# Substitutions in a nanobody against a dienelactone hydrolase family protein

The target is a dienelactone hydrolase family protein from Alphaproteobacteria.

Target sequence: MPAERGWHAAIPVLILVGGADDWTGAEPCRGLAEAARAEGSPVELVVYPGAYHDFDAPNLPVRERRGLAYTVNQDGVAHVGTDPAAREDALRRVPAFLGR

Starting nanobody, numbered sequentially rather than by an antibody scheme: QVQLQESGGGLVQAGGSLRLSCAASGTTISINWMGWYRQAPGKERELVAGIYSGGTTVYADSVKGRFTISRDNAKNTVYLQMNSLKPEDTAVYYCAVIEISRGSPIVFRGYWGQGTQVTVSS

Folding the sequences together gives this model.
């Protein structure tokens, strides 16, 4: 994730993240987006409450992943799977992202 | 770095046709969203046509049935075939790519071409 110090988006950027993502988490994305916008970069962040990792997959039933090296709860466990409402919204945003 | 080079614009009489091309480098069009947008003087830039990585296309209502977006993945080039052109189609046409990094987070990165002028005379 471009959360590294000094990252600047000279181009339009849209970041979509699941609010319940317990693998990578939404908070690093918030920090990145806030820092980038403070420097005038055209970065937008959308957080989908309740959505997990891979929420935009077309038909992935929610399942638990175990034995992960890094997780939000530091227990090696996270969830992945489709959030149909979040997926529909994400797809709608693609053509709208650059134009009106 | 991502670069988009539009070509094929020009002056054409109403009812005529033009084919726009957009050659891409630094990105692979087959796995990304590709779109054509246009901007007429004094107006906001608007989507004209787009093609998703899976091949599904979308069009603005004003161009449906007249314009066709297509791509040649081997040439990394996207096209806009514009038929039955009208004076209201006069605009600068821009190619755009939206690179989509899937996973979490999902990140869209938008890149624009320089634009090519299309002028349709009555």
């Amino acid at each position: 994730m471009p959360a590294e110090r000094g990252w600047h988006a000279a181009i339009p950027v849209l970041i979509l993240v699941g609010g319940a993502d317990d693998w990578t988490g939404a908070e690093p994305c918030r920090g990145l987006a806030e820092a980038a916008r403070a420097e005038g970069s055209p970065v937008e962040l959308v957080v989908y409450p309740g959505a997990y990792h891979d929420f935009d997959a077309p038909n992935l039933p929610v399942r638990e992943r175990r034995g992960l090296a890094y997780t939000v709860n530091q227990d090696g466990v996270a969830h992945v799977g489709t959030d149909p409402a979040a997926r529909e919204d994400a797809l709608r945003r693609v053509p709208a992202f650059l134009g009106r | 770095q991502v670069q988009l080079q539009e070509s094929g614009g020009g002056l054409v009489q109403a009812g005529g046709s033009l084919r726009l091309s957009c050659a891409a480098s630094g990105t692979t069009i087959s796995i990304n969203w590709m779109g054509w947008y246009r901007q007429a003087p004094g107006k906001e830039r608007e989507l004209v046509a787009g093609i998703y990585s899976g091949g599904t296309t979308v069009y603005a209502d004003s161009v449906k049935g007249r314009f066709t977006i297509s791509r040649d993945n081997a040439k990394n080039t996207v096209y806009l075939q514009m038929n039955s052109l009208k004076p209201e189609d006069t605009a600068v046409y821009y190619c755009a790519v939206i690179e989509i990094s899937r996973g979490s987070p999902i990140v869209f990165r938008g890149y624009w071409g320089q634009g090519t002028q299309v002028t349709v005379s009555s």

Every structure and every effect on binding described here comes from computation, not experiment.

## Trial 1: F108→I

The F108→I substitution is predicted to reduce affinity for the target sharply. In the parent, the best design so far, CDR3 residue F108 forms a backbone hydrogen bond with target L14 and rests its ring against target L14, L16, V94 and F97. With isoleucine, the binder cannot be placed reliably. A smaller, branched side chain probably fails to fill this hydrophobic space between strand and helix, and F108 stays.

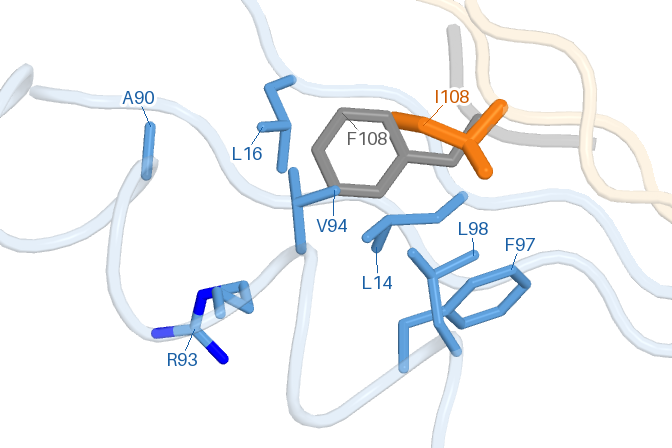
F108→I near target L14, L16, V94 and F97, with the old side chain in gray, the new one in orange and target residues in blue. In every panel, a dashed line is a polar contact in that particular model; the discussion ignores those that don't recur across predictions.

## Trial 2: Y111→M

If the binder takes on Y111→M, its engagement with the target is expected to be impaired. Both side chains at this CDR3 position lie against I11, in a target loop, so no lost contact explains the result. A flat ring may simply cover I11 better than a flexible chain does. The parent keeps its tyrosine.

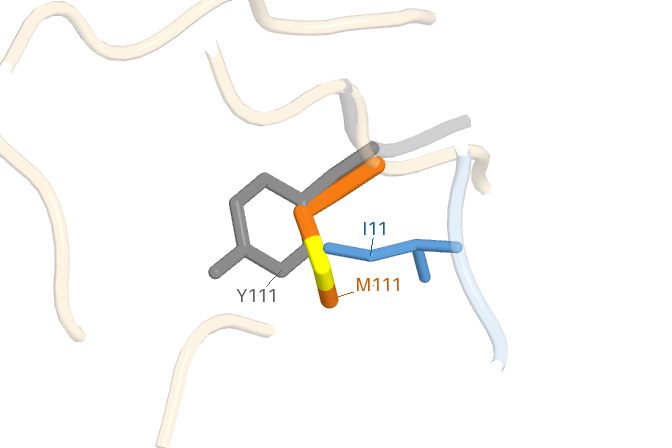
Y111→M beside target I11.

## Trial 3: P105→T

P105→T is predicted to render the binder less potent than the parent at binding the target. CDR3 residue P105 nestles against target I15, V17 and C29, whereas the threonine variant has no dependable bound arrangement. The proline ring may fit this patch better, but the cause remains uncertain. The substitution is dropped.

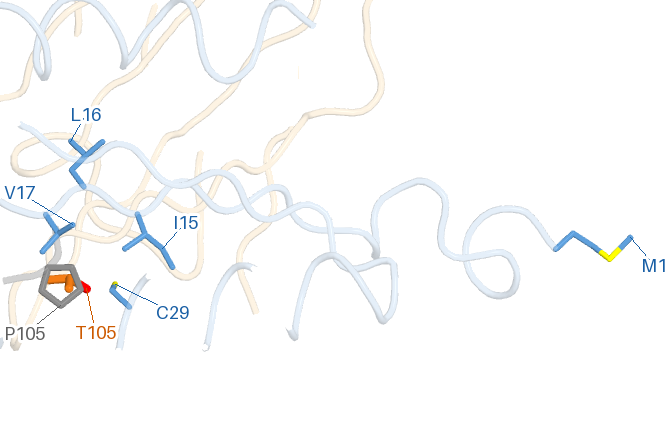
P105→T near target I15, V17 and C29.

## Trial 4: I98→V + P105→I

Under the I98→V + P105→I variant, the modelled interaction with the target is favoured. V98, at the base of CDR3, keeps isoleucine's contacts with target V94, F97 and L98, and I105 meets the same target residues as proline did. Binder I106 gains packing against target L16. Meanwhile, binder R45 and S104 lose hydrogen bonds to target R100 and D21, respectively, and binder L47 leaves target P95.

A better hydrophobic fit may outweigh these losses, though neither substitution can be credited alone. The pair is carried forward in the new parent.

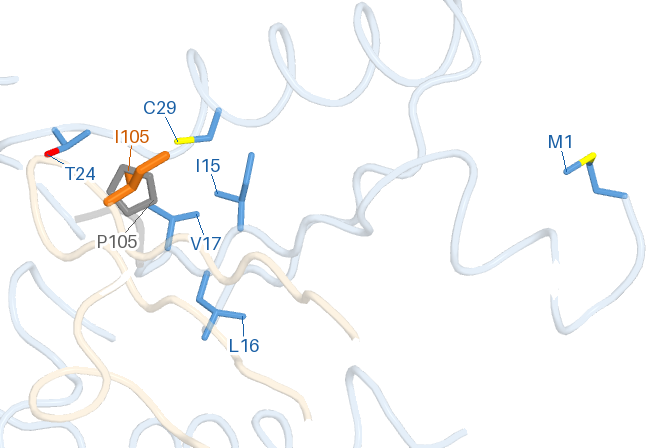
P105→I near target I15, V17, T24 and C29.

## Trial 5: G103→P

With G103→P, predicted binding goes down. The CDR3 glycine only grazes target H53, and proline makes no lasting contact, so the contacts explain little. Glycine permits backbone angles that proline forbids, and the loop may need that freedom here. The parent stands.

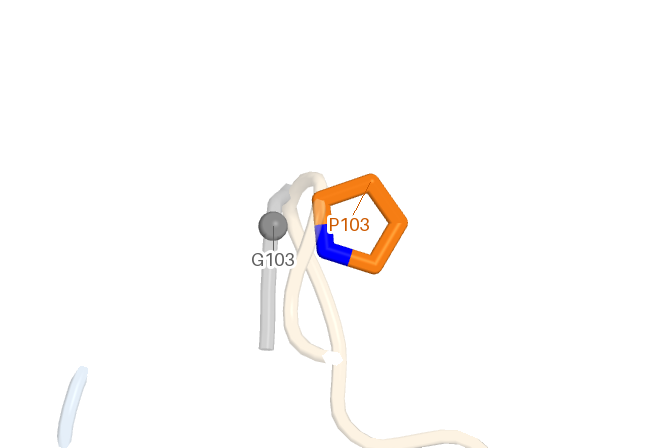
G103→P, with no target residue close enough to be drawn.

## Trial 6: I105→S + R109→A

The I105→S + R109→A pair is about neutral with respect to predicted affinity. Serine keeps target V17 but gives up I15 and C29. Alanine at CDR3 position 109 only skims the surface around target I11, where arginine packs in the parent, and binder I106 loses its packing against target L16. These contacts may be worth little, or the two substitutions may offset each other. Neither is kept.

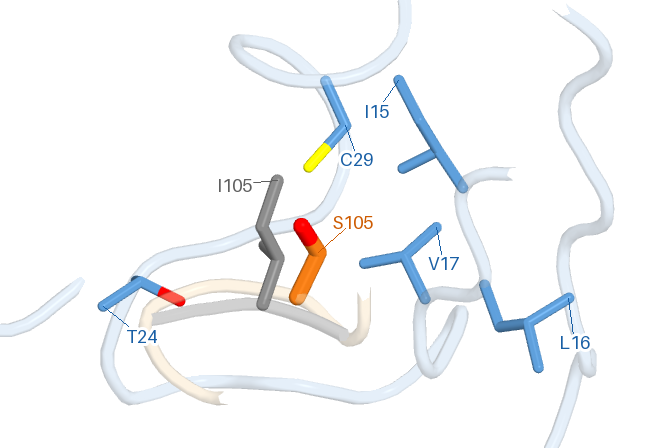
I105→S near target I15, V17 and C29.

## Trial 7: V107→G + Y111→G

If the binder takes on V107→G + Y111→G, its engagement is expected to be severely impaired. In the parent, V107 lightly brushes target strand residues V13, L14 and I15, while Y111 covers target I11. The variant yields no trustworthy complex and is discarded. Two glycines remove side chains and probably also loosen the stretch of CDR3 that pairs with the target's backbone.

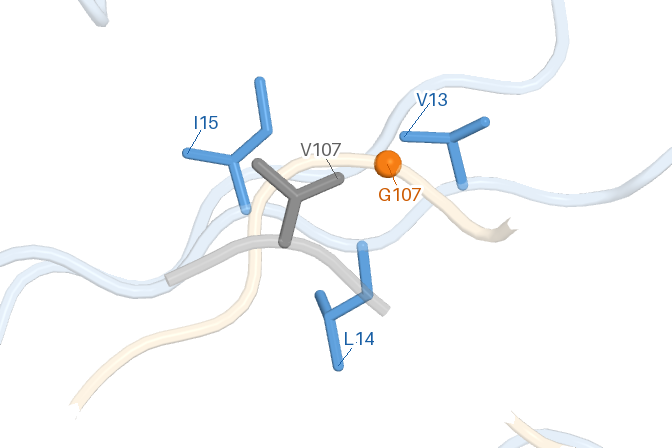
V107→G, laid onto the parent's pose, beside target V13, L14 and I15.

## Trial 8: I105→L

I105→L is predicted to leave the binder about as potent at binding as the parent. Leucine retains target I15, V17 and C29 and also reaches T24. The patch appears to accept either branching pattern, and the extra contact brings no clear benefit. The parent keeps I105.

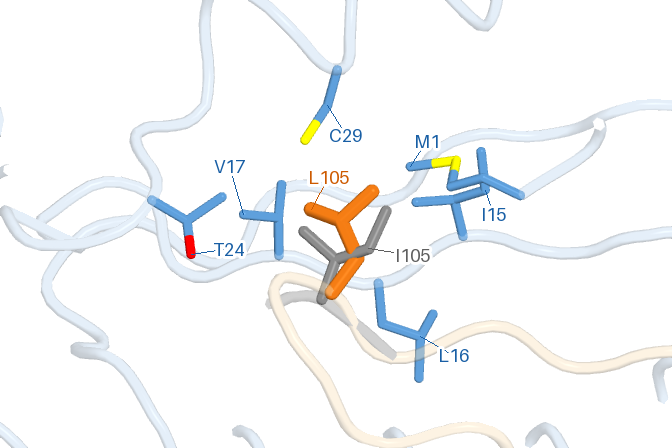
I105→L near target I15, V17, T24 and C29.

## Trial 9: S104→R + V107→K

Under the S104→R + V107→K variant, the computed interaction is strongly disfavoured. The parent's S104 hydrogen-bonds through its backbone to target T24, and V107 sits at the edge of a hydrophobic target strand. No convincing bound position emerges for the variant. Long, positively charged side chains may be hard to accommodate at one or both sites, and the pair is rejected.

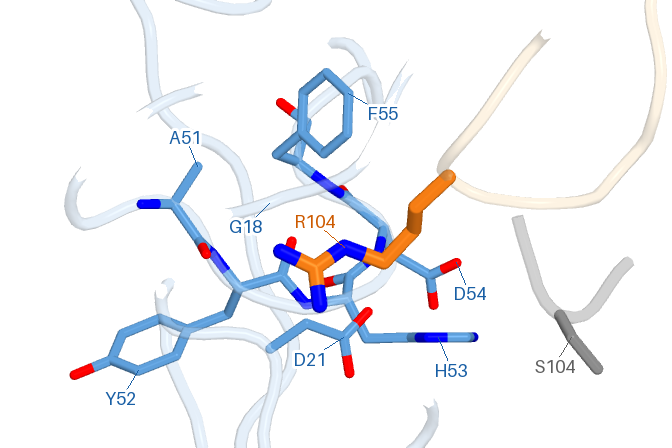
S104→R, laid onto the parent's pose, near target D21, H53, D54 and F55.

## Trial 10: S104→F + Y111→R

With S104→F + Y111→R, predicted binding falls steeply. A bulky ring replaces the serine next to target T24, and a charged chain replaces the ring on target I11. The variant's placement is too uncertain to read new contacts from it. Crowding at 104 and poorer packing at 111 are both plausible, and the parent is unchanged.

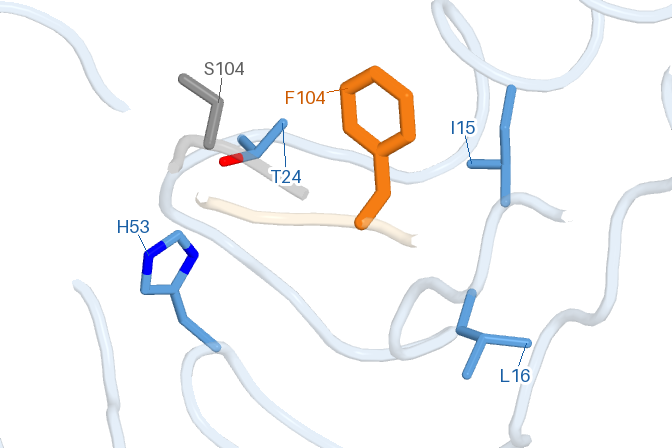
S104→F, laid onto the parent's pose, near target I15, L16, T24 and H53.

## Trial 11: V98→G

The V98→G substitution reduces predicted affinity. Valine presses against V94, F97 and L98 on the target helix, while glycine hardly reaches even L98. The loss seems to spread along CDR3: S104 loses its bond to target T24, I105 its packing with target I15, and F108 its packing with target L14.

New contacts from binder W33, L47 and T56 to target L98, P95 and R87, respectively, do not compensate. Valine probably helps seat the loop, and it stays.

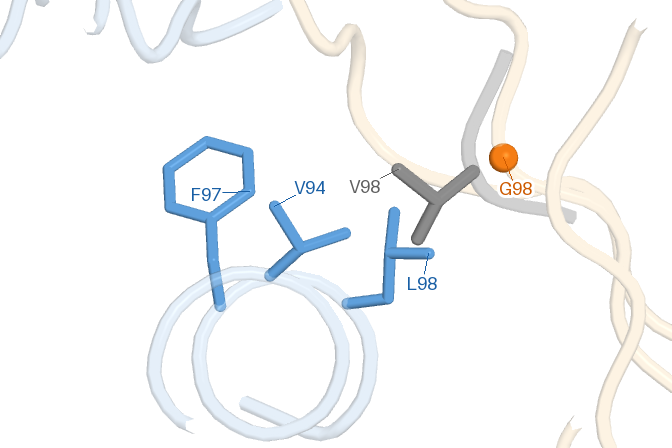
V98→G facing target V94, F97 and L98.

## Trial 12: I106→F

If the binder takes on I106→F, its modelled engagement is greatly impaired. CDR3 residue I106 pairs its backbone with target L16 and fits its side chain against target L16, F55 and D56. The phenylalanine variant cannot be positioned with confidence. Its ring is probably too large for the site and may disturb the backbone pairing. I106 is retained.

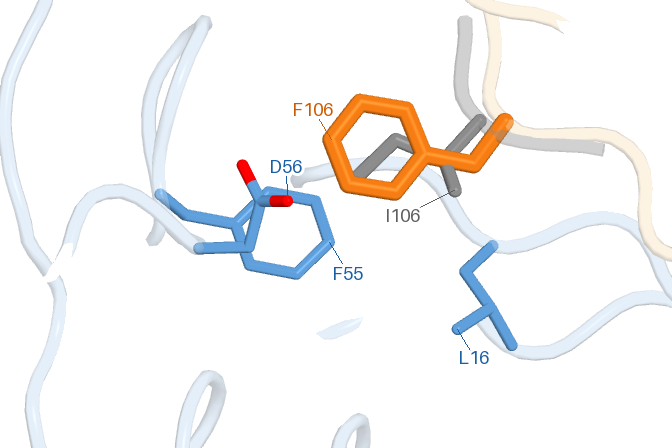
I106→F near target L16, F55 and D56.

## Trial 13: F108→Y

F108→Y is predicted to render the binder far more potent at binding than the parent. Tyrosine preserves the backbone bond to target L14 and the ring contacts with target L14, L16, R93, V94 and F97. It adds a hydrogen bond to the backbone of target A90, and binder L47 regains target P95.

Unlike isoleucine in trial 1, tyrosine keeps the aromatic shape, and its hydroxyl finds a polar partner in a largely hydrophobic site. That combination likely explains the gain. This variant becomes the parent.

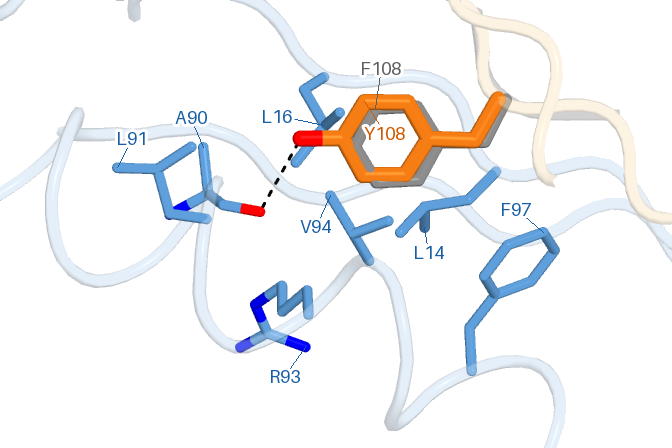
F108→Y among target L14, L16, A90, R93, V94 and F97.

## Trial 14: S104→W + R109→N

Under the S104→W + R109→N variant, the predicted interaction is heavily disfavoured. The parent's S104 bonds to target T24 and its R109 leans on target I11, but the variant has no reliable binding mode and is set aside. Since losing R109 is tolerated in trial 6, tryptophan's bulk is the likelier cause, although this pair does not isolate it.

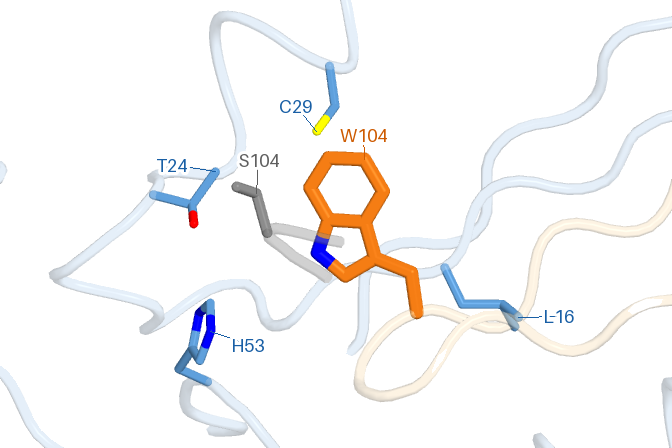
S104→W, laid onto the parent's pose, near target L16, T24, C29 and H53.

## Trial 15: M34→S + I105→P

With M34→S + I105→P, predicted binding goes up. In the current parent, I105 packs only against target C29, and the restored proline reaches I15 as well. Neighbouring S104 trades its backbone bond to target T24 for side-chain hydrogen bonds to target D21 and T24, and also packs against T24.

Proline may hold the loop in a shape that presents this serine well. CDR1 position 34 makes no persistent target contact with either side chain, but could act indirectly. Both substitutions enter the parent.

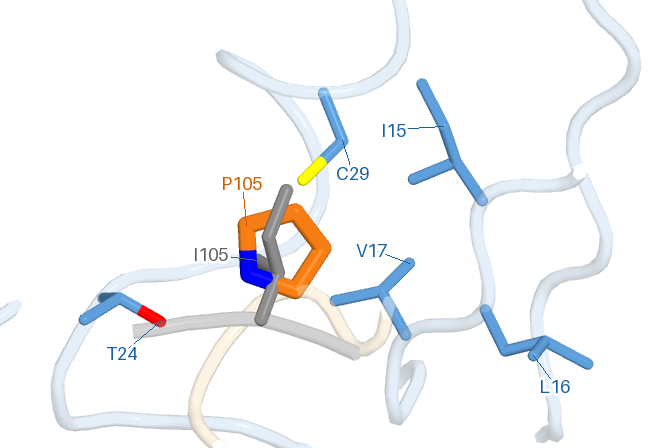
I105→P near target I15, V17, T24 and C29.

## Trial 16: S104→Q

The S104→Q substitution is roughly neutral with respect to computed affinity. Glutamine loses serine's hydrogen bonds to target D21 and T24 but still lies against target T24 and H53. Those bonds thus appear dispensable, and there seems to be room for a longer, uncharged polar chain. The parent keeps serine.

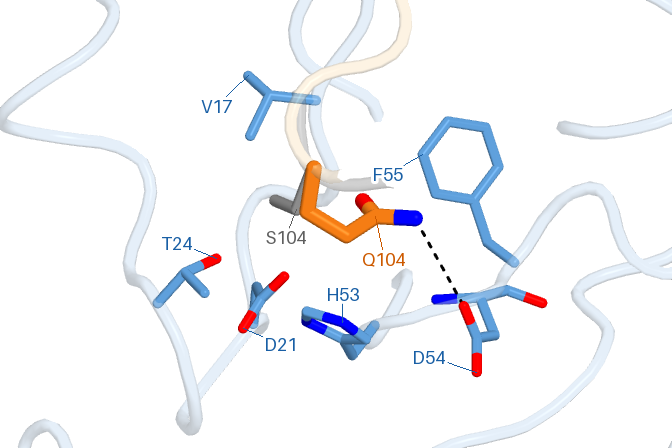
S104→Q near target D21, T24 and H53.

## Trial 17: V98→I + Y108→F

If the binder takes on V98→I + Y108→F, its engagement is expected to be much weaker. Both positions return to their starting residues. Position 98 keeps the same helix partners, but position 108 loses the hydrogen bond to target A90, and binder I106 no longer packs against target L16. Trial 13 suggests that the missing hydroxyl accounts for much of the decline. V98 and Y108 stay.

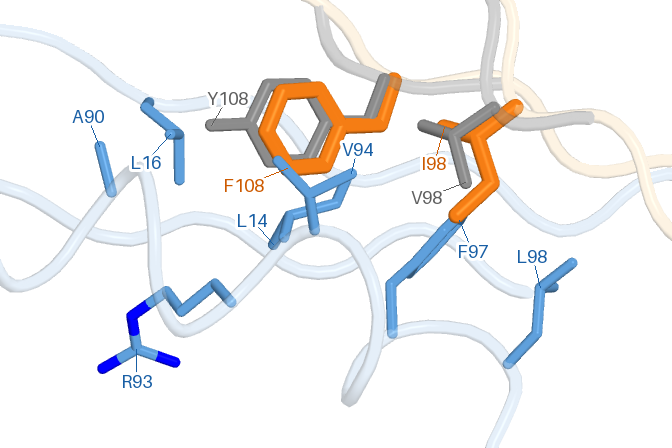
V98→I + Y108→F near target L14, L16, A90, V94, F97 and L98.

## Trial 18: Y52→K + S104→P

Y52→K + S104→P is predicted to make the binder less potent at binding than the parent. In CDR2, Y52 hydrogen-bonds to the backbone of target L91 and covers target L91 and V94, whereas lysine finds no stable partner. P104 keeps target H53 but loses D21 and T24, and binder I100 picks up target V94.

Because glutamine sheds the hydrogen bonds at 104 without penalty, the lost tyrosine is a plausible cause, though proline could also strain the loop. Neither substitution is adopted.

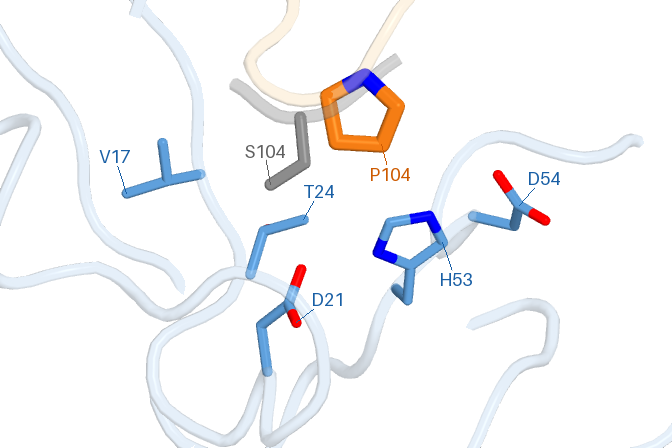
S104→P near target D21, T24 and H53.

## Trial 19: G110→N + Y111→R

Under the G110→N + Y111→R variant, the modelled interaction is strongly disfavoured. G110 pairs its backbone with target P12. Asparagine loses that bond, instead bonding to the backbone of target F97 and touching F97 and L98. R111 still meets target I11, while binder A96 gains target L98 and binder L47 loses target P95.

A side chain at 110 may pry this end of CDR3 away from the target loop, and trial 2 suggests that removing the ring at 111 also has a cost. The parent is retained.

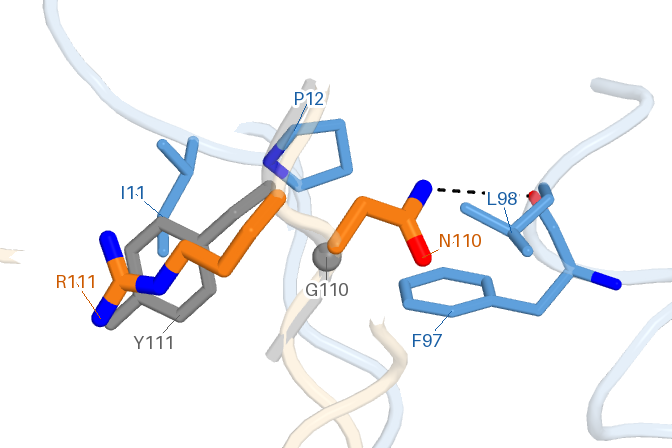
G110→N + Y111→R near target I11, P12, F97 and L98.

## The design with M34→S + I98→V + F108→Y

The best design overall comes from trial 15. It differs from the start by M34→S + I98→V + F108→Y, with position 105 back at proline. Its predicted binding is far better than that of the starting nanobody, and its interface is modelled with confidence.

Final sequence: QVQLQESGGGLVQAGGSLRLSCAASGTTISINWSGWYRQAPGKERELVAGIYSGGTTVYADSVKGRFTISRDNAKNTVYLQMNSLKPEDTAVYYCAVVEISRGSPIVYRGYWGQGTQVTVSS

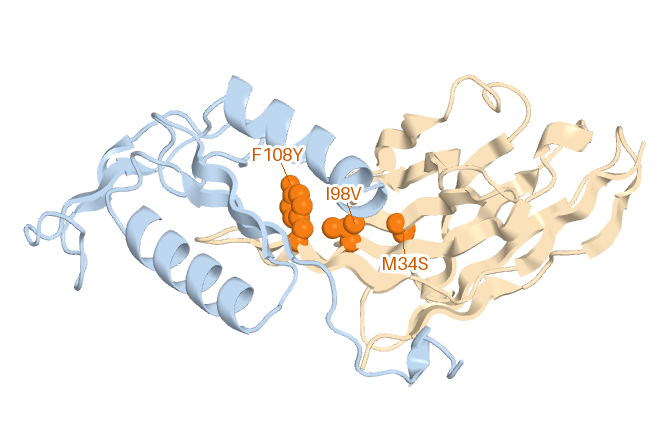
The whole final complex, with the target in pale blue, the binder in pale orange and the side chains that differ from the start as orange spheres.

## What this target wants from a binder

The predictions favour a CDR3 that runs alongside the target's strand, with binder I106, Y108 and G110 making backbone hydrogen bonds to target L16, L14 and P12. The clearest preference is for tyrosine at 108, whose ring lies between strand and helix while its hydroxyl reaches target A90. Isoleucine is favoured at 106, tyrosine at 111 over target I11, and glycine at 103 and probably 110.

Against target helix residues V94, F97 and L98, binder position 98 does well with a compact hydrophobic side chain such as valine. Binder W33, Y37, L47, Y52 and W112 also cover that helix, and R102 forms a salt bridge with target D56, though none of these is tested alone. Position 104 accepts serine or glutamine. Position 105 accommodates proline, isoleucine or leucine, and serine in one pairing, but threonine fares worse.

The predictions argue against isoleucine at 108, phenylalanine at 106, methionine at 111, proline at 103 and glycine at 98. On the less direct evidence of paired substitutions, they also discourage aromatic residues or arginine at 104, glycine or lysine at 107, asparagine at 110 and lysine at 52.